The target was a PTS EIIA type-4 domain-containing protein, with this sequence: MVKIILVTHGHLAQEMQETAAQIIGKPADESLAAFSVTAAASVEKEAAKLHDLLRTCEEGAVILTDIFGGSATNISLTASKDLPKCHVITGLNLSMLLTAINNRKKLSAKELAEKIEADGKRAVINATELLIKGL

The starting design was an 80-residue minibinder, with this sequence: SDKERRREELAHVRDIAIMILNYAVDNRSDARVAKAQAFIQFLLGYLENLLRKDPGSPPNRRLYDKLRDRYQAAMARYNQ

Structure prediction before any mutation:
Amino acid sequence: MVKIILVTHGHLAQEMQETAAQIIGKPADESLAAFSVTAAASVEKEAAKLHDLLRTCEEGAVILTDIFGGSATNISLTASKDLPKCHVITGLNLSMLLTAINNRKKLSAKELAEKIEADGKRAVINATELLIKGL
Amino acid sequence: SDKERRREELAHVRDIAIMILNYAVDNRSDARVAKAQAFIQFLLGYLENLLRKDPGSPPNRRLYDKLRDRYQAAMARYNQ
């Protein structure tokens, strides 16, 4: 199955993982990992550690990061740049994570990355405009 | 168009709601089923209102029918 890896600043990755578990339960498998980076972290050292993990992912991986241009994304891009079955999607939200968990056994890494990106974008809704003006 | 974007947003909300209910049913969690059911019932009411305002809209009918059918199937499994 496709490996799902959360890479964020602070505790966001762990809190997102915990929040998803509160909604849909904890996955029984080891397909989900969460990592925190600090402002002092060496991009090269953290990328090497992540690369070593990614090389073991036979069916590829999707890496979900907090913000484009931040250290978590730079580490993830560096770690995966020569691994064609690895994809980095930025702007992590809860819907992206739920999509990843629900589809990690059903889709290839490329198909899963495409679905996560699409669902993440679709999940950002002005609910006032949808519910009030749609009436 | 704004209508097409709205339908895509509603389709995503529908799919997430169905997924959450199915996980709650599969885990036999009464509390999670009740919460997921309440939201789906709200969403069904919202889609019924859209159908009243634009009767015979095939895209709005498809949104409603998929939600209703998947909700009914999940609740049938839960009640076994």
């Amino acid at each position: 199955m496709v490996k799902i890896i959360l890479v964020t600043h602070g505790h966001l990755a762990q809190e997102m993982q915990e929040t998803a578990a509160q909604i849909i339960g904890k996955p029984a498998d080891e397909s989900l990992a969460a990592f925190s980076v600090t402002a002092a972290a060496s991009v090269e050292k953290e990328a090497a550690k992540l690369h070593d993990l990614l090389r073991t992912c036979e069916e590829g991986a999707v890496i979900l990061t907090d913000i484009f241009g931040g250290s978590a994304t730079n580490i993830s891009l560096t770690a995966s740049k020569d691994l064609p079955k690895c994809h980095v999607i930025t702007g992590l939200n809860l819907s992206m994570l739920l999509t990843a968990i629900n589809n990690r056994k059903k889709l290839s890494a490329k198909e899963l990355a495409e679905k996560i990106e699409a669902d993440g974008k679709r999940a950002v809704i002005n609910a006032t405009e949808l519910l009030i003006k749609g009436l | 168009s704004d209508k097409e974007r709205r339908r895509e947003e509603l389709a995503h909300v529908r799919d997430i709601a169905i997924m959450i209910l199915n996980y709650a049913v599969d885990n036999r969690s009464d509390a999670r089923v009740a919460k997921a059911q309440a939201f789906i019932q709200f969403l069904l009411g919202y889609l019924e209102n859209l159908l009243r305002k634009d009767p015979g809209s095939p895209p709005n009918r498809r949104l409603y029918d998929k939600l209703r059918d998947r909700y009914q199937a999940a609740m049938a499994r839960y009640n076994q």

The site combined the target's helical residues Q22 to I24, L98, N102 and D119 to A123 with a largely hydrophobic stretch running from I125 to the terminal L135. The binder faced it with helices 1 and 2. All structures and binding changes described here were computed, not measured. Each trial mutated the current lead, initially the starting design, and was judged against it.

## Trial 1: V13M+R32L

Binder V13, in helix 1, only grazed target I125, while R32, in helix 2, hydrogen-bonded to the target backbone at A21 and Q22. The V13M+R32L variant was predicted to leave the binder less able to bind the target, and was set aside. It could not be placed reliably. A leucine side chain cannot donate hydrogen bonds as arginine does, a plausible cost, although M13 may also have contributed.

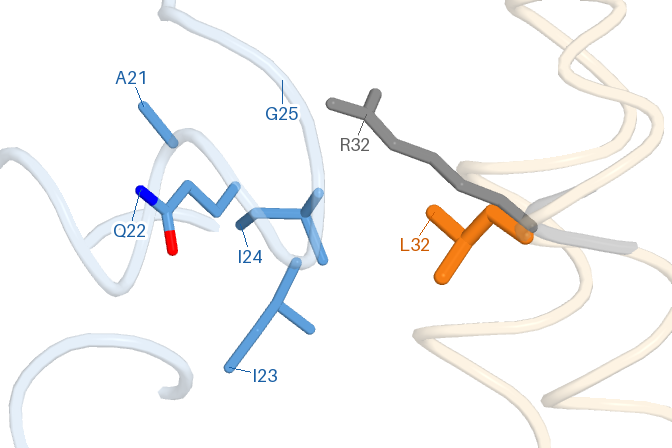
R32L near target A21 to G25, with the variant laid onto the earlier design's pose, the old side chain gray, the new one orange and the target's residues blue. Only one of the repeated predictions is pictured each time, with dashes for its possible hydrogen bonds; some don't hold up in repeat predictions, and the text doesn't count them.

## Trial 2: I20F

Binder I20, in helix 1, rested against target I23. With I20F, modelled affinity decreased relative to the current lead, and isoleucine stayed. The variant's position was uncertain, but a large, flat ring may fit poorly where two branched aliphatic side chains had met.

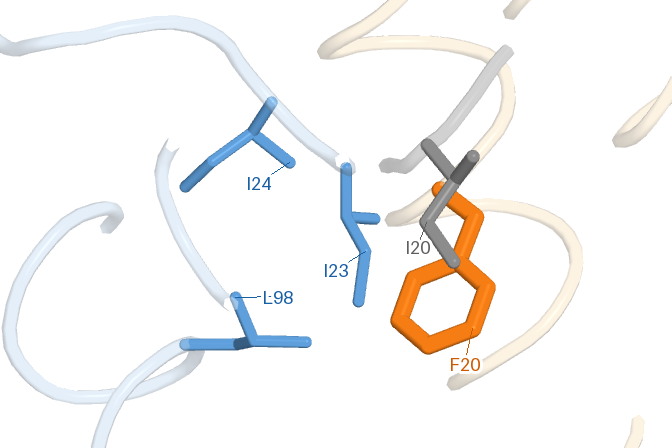
I20F with target I23, I24 and L98.

## Trial 3: K53H

Binder K53, in helix 2, hydrogen-bonded to the backbone of target L135. Relative to the current lead, K53H made a roughly equivalent binder in the prediction, and was not adopted. No dependable structure emerged, but the result suggested that the lysine's bond contributed little.

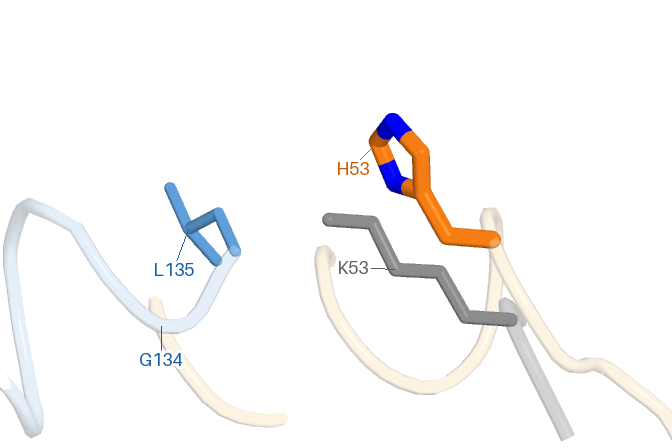
K53H with target G134 and L135.

## Trial 4: K53W

The same lysine, bonded to the backbone of target L135, was exchanged for tryptophan. With K53W introduced, computed affinity held about steady, and the lead was unchanged. W53 made no persistent contact with the target, so the original bond appeared dispensable, perhaps because water competes well for a chain end.

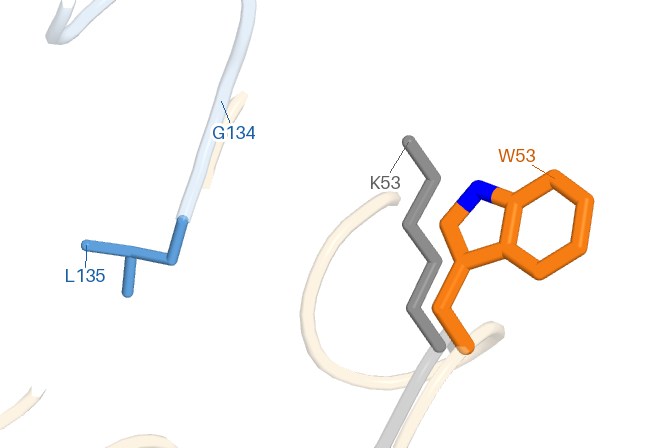
K53W with target G134 and L135.

## Trial 5: R32F+N49L

In binder helix 2, R32 bonded to the backbone of target A21 and Q22, and N49 brushed target L135. Once R32F+N49L was made, the binder was expected to grip more loosely than the current lead, which stood. The new contacts could not be assigned. As in trial 1, a nonpolar side chain had replaced the hydrogen-bond donor at binder position 32, a possible common cause that neither trial isolated.

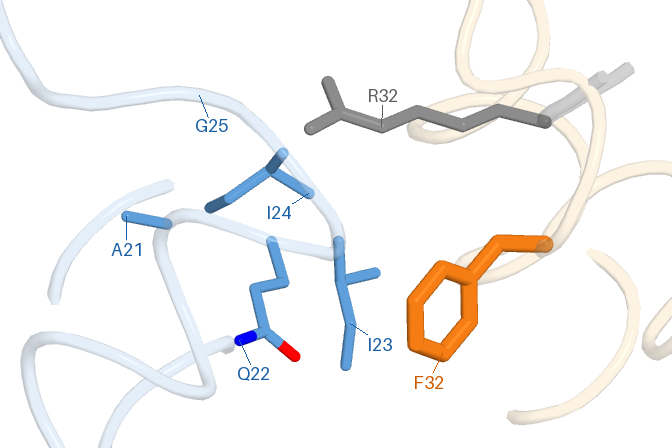
R32F with target A21 to G25.

## Trial 6: E9R+F42E

Binder E9, in helix 1, lay against target I125, and F42, in helix 2, against target L131. Following E9R+F42E, predicted binding was reduced, and the pair was dropped. The complex could not be modelled with confidence. A carboxylate beside a leucine would shed water without gaining a polar partner, though the charge reversal at binder position 9 could also have mattered.

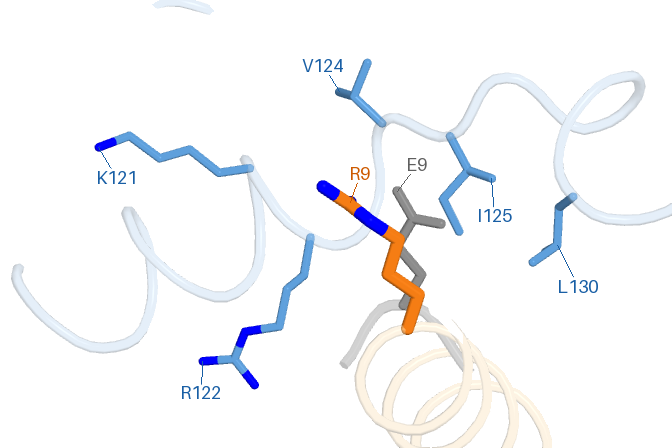
E9R with target K121, R122, V124, I125 and L130.

## Trial 7: E9L+Y23F

Along binder helix 1, E9 touched target I125, and Y23 touched target I24 and N102. The E9L+Y23F variant was predicted to be less able to bind, and was not kept. No trustworthy arrangement was found. Both mutations removed polar groups, and the tyrosine hydroxyl may have suited the amide of target N102, but the two effects were not separated.

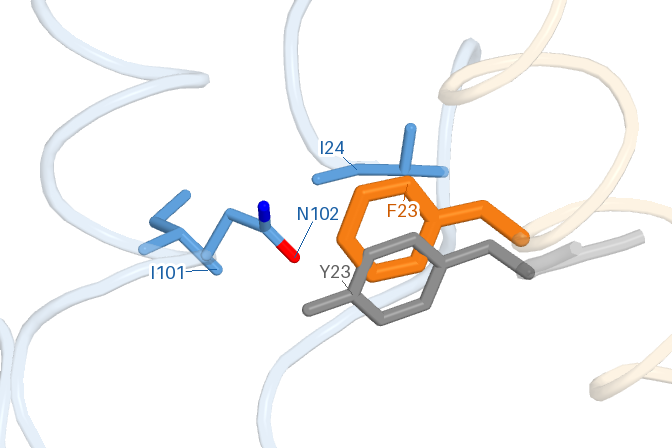
Y23F with target I24, I101 and N102.

## Trial 8: H12F+Y46F

Binder H12, in helix 1, sat against target D119, R122 and A123. Binder Y46, in helix 2, touched target L131 and L135 and hydrogen-bonded to the backbone of L130. For H12F+Y46F, computed affinity increased greatly, and this variant became the current lead.

F12 kept the histidine's neighbours, while F46 kept target L131 but gave up the hydrogen bond and the L135 contact. Phenylalanine is cheaper to remove from water than histidine, and may have better suited the methyl group of target A123 and the aliphatic stem of R122. Neither mutation was tested alone, so the gain belonged to the pair.

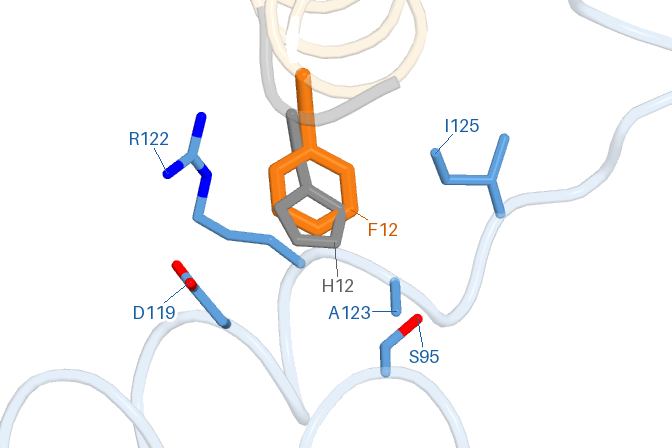
H12F with target S95, D119, R122, A123 and I125.

## Trial 9: R6W

In the new lead, R6 of helix 1 lay against target L130 and G134 and hydrogen-bonded to the G134 backbone. Relative to that lead, R6W made a far poorer binder in the model, and was rejected. Its placement was unresolved. Arginine offers a flexible stem for packing and a polar tip for bonding, which a rigid indole probably could not reproduce here.

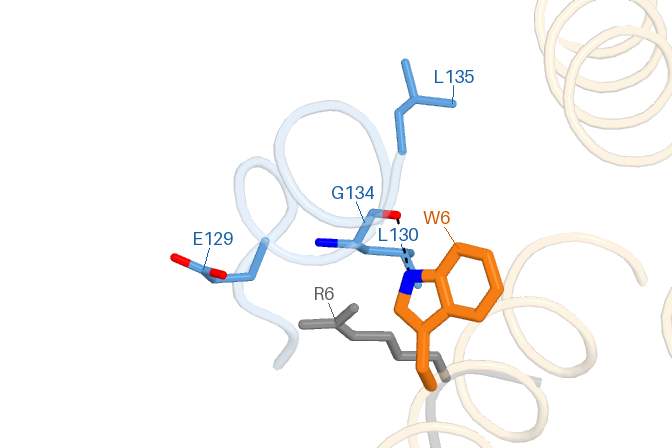
R6W with target E129, L130, G134 and L135.

## Trial 10: F12Y+F42V

Binder F12 covered target D119, R122 and A123, and binder F42 met target L131. With F12Y+F42V introduced, predicted affinity fell, so both phenylalanines stayed. Y12 preserved the packing and added a hydrogen bond to target S95, whereas V42 had no lasting contact. Valine was probably too short to reach target L131, and any benefit from the new bond did not compensate.

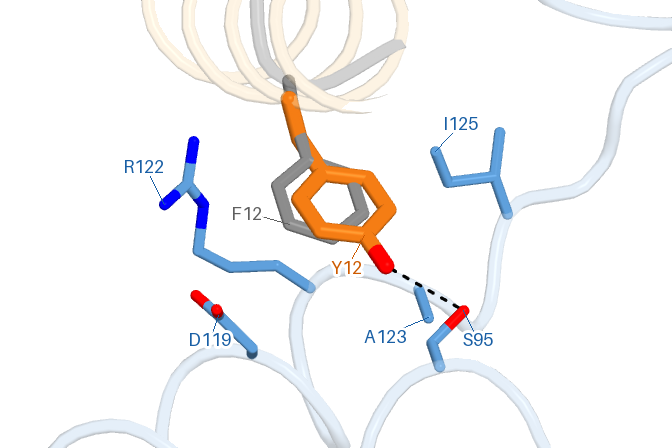
F12Y with target S95, D119, R122, A123 and I125.

## Trial 11: F12I+Y23S

Binder F12 rested on target D119, R122 and A123, while binder Y23 touched target I24 and N102 and, in this lead, hydrogen-bonded to N102. Once F12I+Y23S was made, the binder was expected to grip far more loosely, and the lead stood. There was no reliable structure to inspect, but replacing two rings with smaller side chains plausibly removed much of helix 1's packing surface.

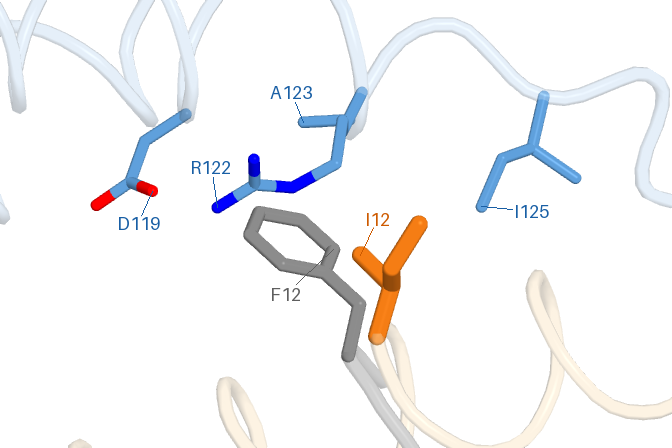
F12I with target D119, R122, A123 and I125.

## Trial 12: L50A

Binder L50, in helix 2, had no consistent contact with the target. Following L50A, modelled binding was enhanced, and the variant became the current lead.

A50 now touched target L135, as did binder K3 and L10, and binder R6 reached target K133. Binder E9 and L10 lost contact with target L130. The smaller side chain seemed to make room for the target's terminal leucine to settle between the two helices.

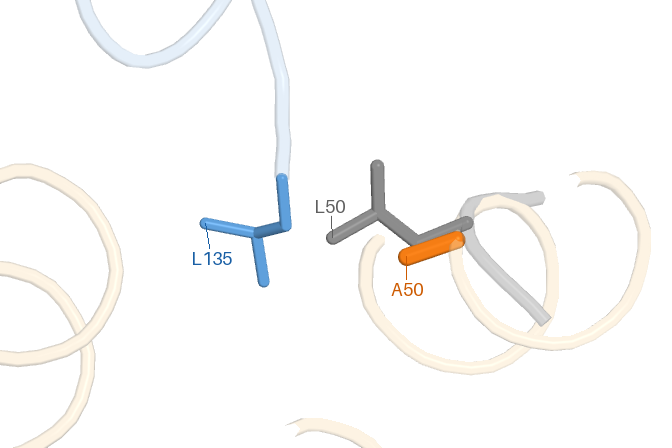
L50A with target L135.

## Trial 13: K3T+E9D

In binder helix 1, K3 leaned on target L135 and E9 on target I125. The K3T+E9D variant was predicted to bind less well, and was discarded. D9 still met target I125, but T3 no longer held any contact. Losing lysine's long stem beside target L135 was a likely cost, although the shorter acid may have shared responsibility.

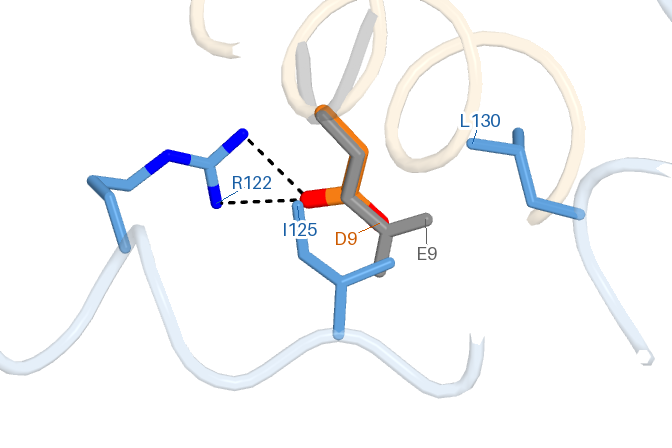
E9D with target R122, I125 and L130.

## Trial 14: R6S+F12L

Binder R6 lay along target L130 and K133 and bonded to the G134 backbone, while binder F12 covered target D119, R122 and A123. For R6S+F12L, computed affinity decreased sharply relative to the current lead, which was retained.

L12 kept the same neighbours, but S6 only skimmed target L130 and L135. Farther away, binder Y23 lost its hold on target N102, and binder N27 its bond to the target I24 backbone. New contacts from binder M19 to target I24 and binder N60 to target L135 did not make up the difference. The smaller side chains may together have altered the seating of helix 1.

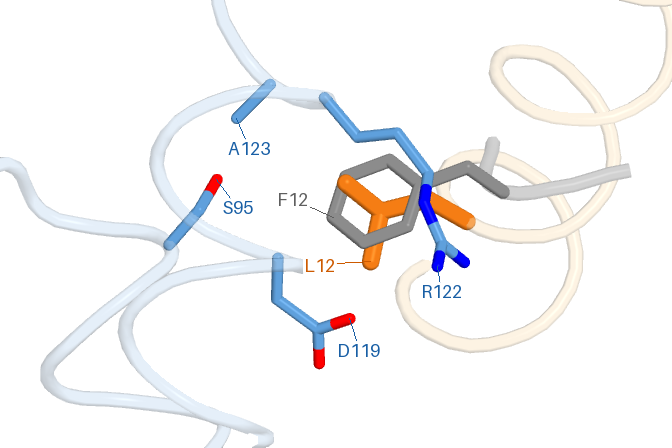
F12L with target S95, D119, R122 and A123.

## Trial 15: L10M+N27D

In binder helix 1, L10 touched target L135, and N27 hydrogen-bonded to the backbone of target I24. Relative to the current lead, L10M+N27D made a better predicted binder, and both mutations were carried forward.

M10 spanned target L130 and L135, and binder R7 also reached L135. D27 only brushed target I24 and G25, while binder R32 moved its backbone bonds from target A21 and Q22 to I23 and I24. Flexible methionine may have filled the space between the leucines better, or aspartate may have helped to position the arginine.

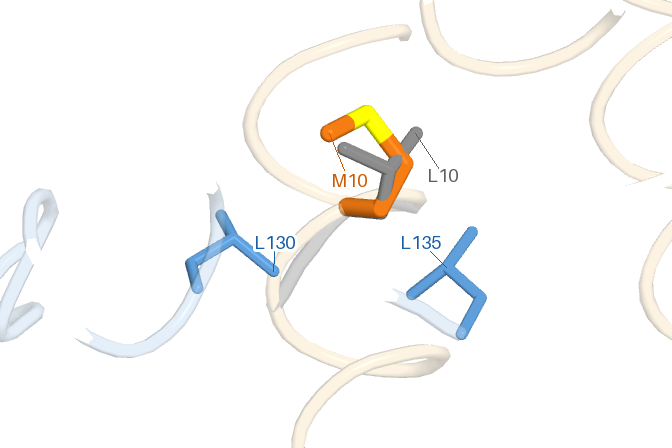
L10M with target L130 and L135.

## Trial 16: E9Q+G56Y

Binder E9 lay against target I125, and G56, in a binder loop, had no stable contact. With E9Q+G56Y introduced, predicted affinity stayed about level, and the lead was kept. Q9 maintained the packing, and Y56 found no regular partner. This suggested that binder position 9 did not need a negative charge.

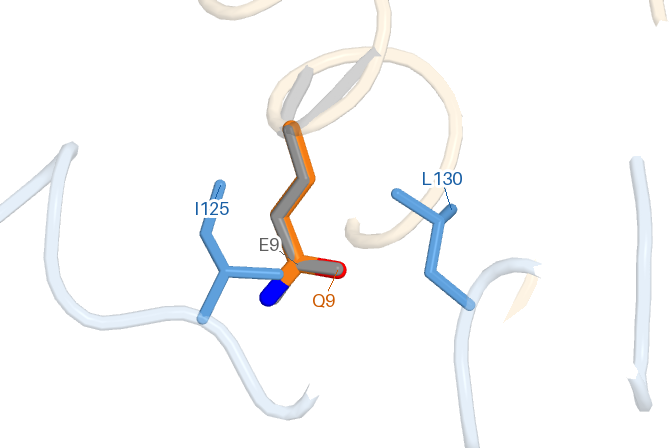
E9Q with target I125 and L130.

## Trial 17: F46W

Binder F46 by now touched target L131, G134 and L135. Once F46W was made, the binder was expected to grip about as tightly as the current lead, so phenylalanine stayed. W46 kept those contacts, reached target L130 and hydrogen-bonded to the L131 backbone. Binder E9 gained target L130 and binder N60 gained target L135, but binder R7 and M10 lost L135. The larger ring apparently traded some contacts for others.

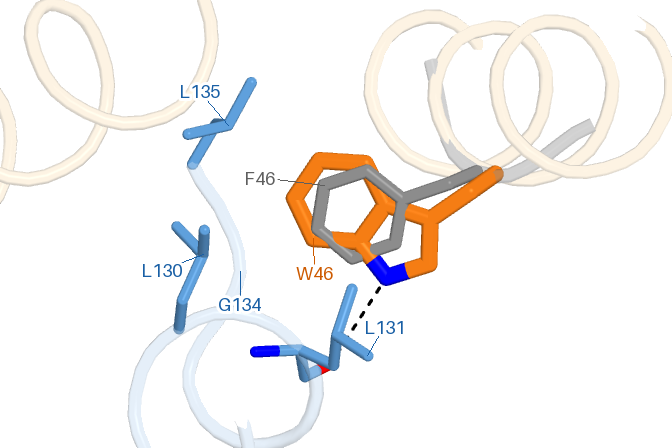
F46W with target L130, L131, G134 and L135.

## The final design

The best design carried L10M+H12F+N27D+Y46F+L50A. It was predicted to bind far better than the starting design, through a confidently modelled interface.

Its sequence was: SDKERRREEMAFVRDIAIMILNYAVDDRSDARVAKAQAFIQFLLGFLENALRKDPGSPPNRRLYDKLRDRYQAAMARYNQ

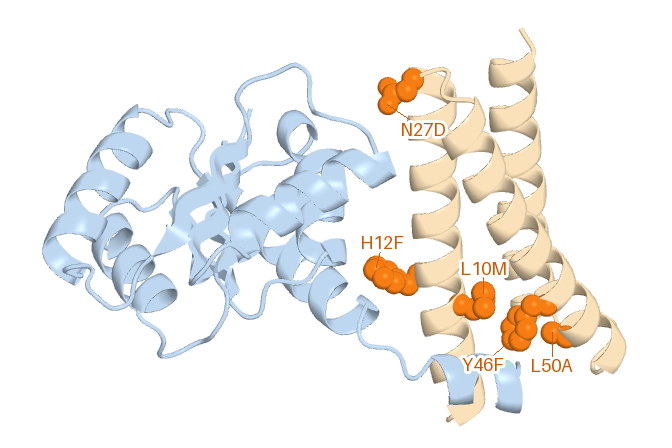
The final complex, with the target pale blue, the binder pale orange and side chains that differ from the start as orange spheres.

## What the target wanted from a binder

On binder helix 1, the predictions favored arginine at position 6, packing on target L130 and K133 while bonding to the G134 backbone, and isoleucine at 20 against target I23. Paired mutations supported, less directly, phenylalanine at 12 over target D119, R122 and A123, methionine at 10 across target L130 and L135, and tyrosine at 23 beside target I24 and N102. Binder M19 met target L98 and N102 but was never varied.

On helix 2, they favored alanine at 50, apparently leaving room for target L135, and accepted phenylalanine or tryptophan at 46. Paired mutations also pointed to phenylalanine at 42 against target L131 and to arginine at 32 as a donor to the target backbone.

The predictions disfavored bulky rings at binder positions 6 and 20. They also disfavored combinations that removed the rings at 12, 23 or 42, made 32 nonpolar, or shortened 3 and 9, whereas position 53 was tolerant. Overall, they favored well-fitted nonpolar packing with a few polar anchors, and an added hydrogen bond did not ensure better computed binding.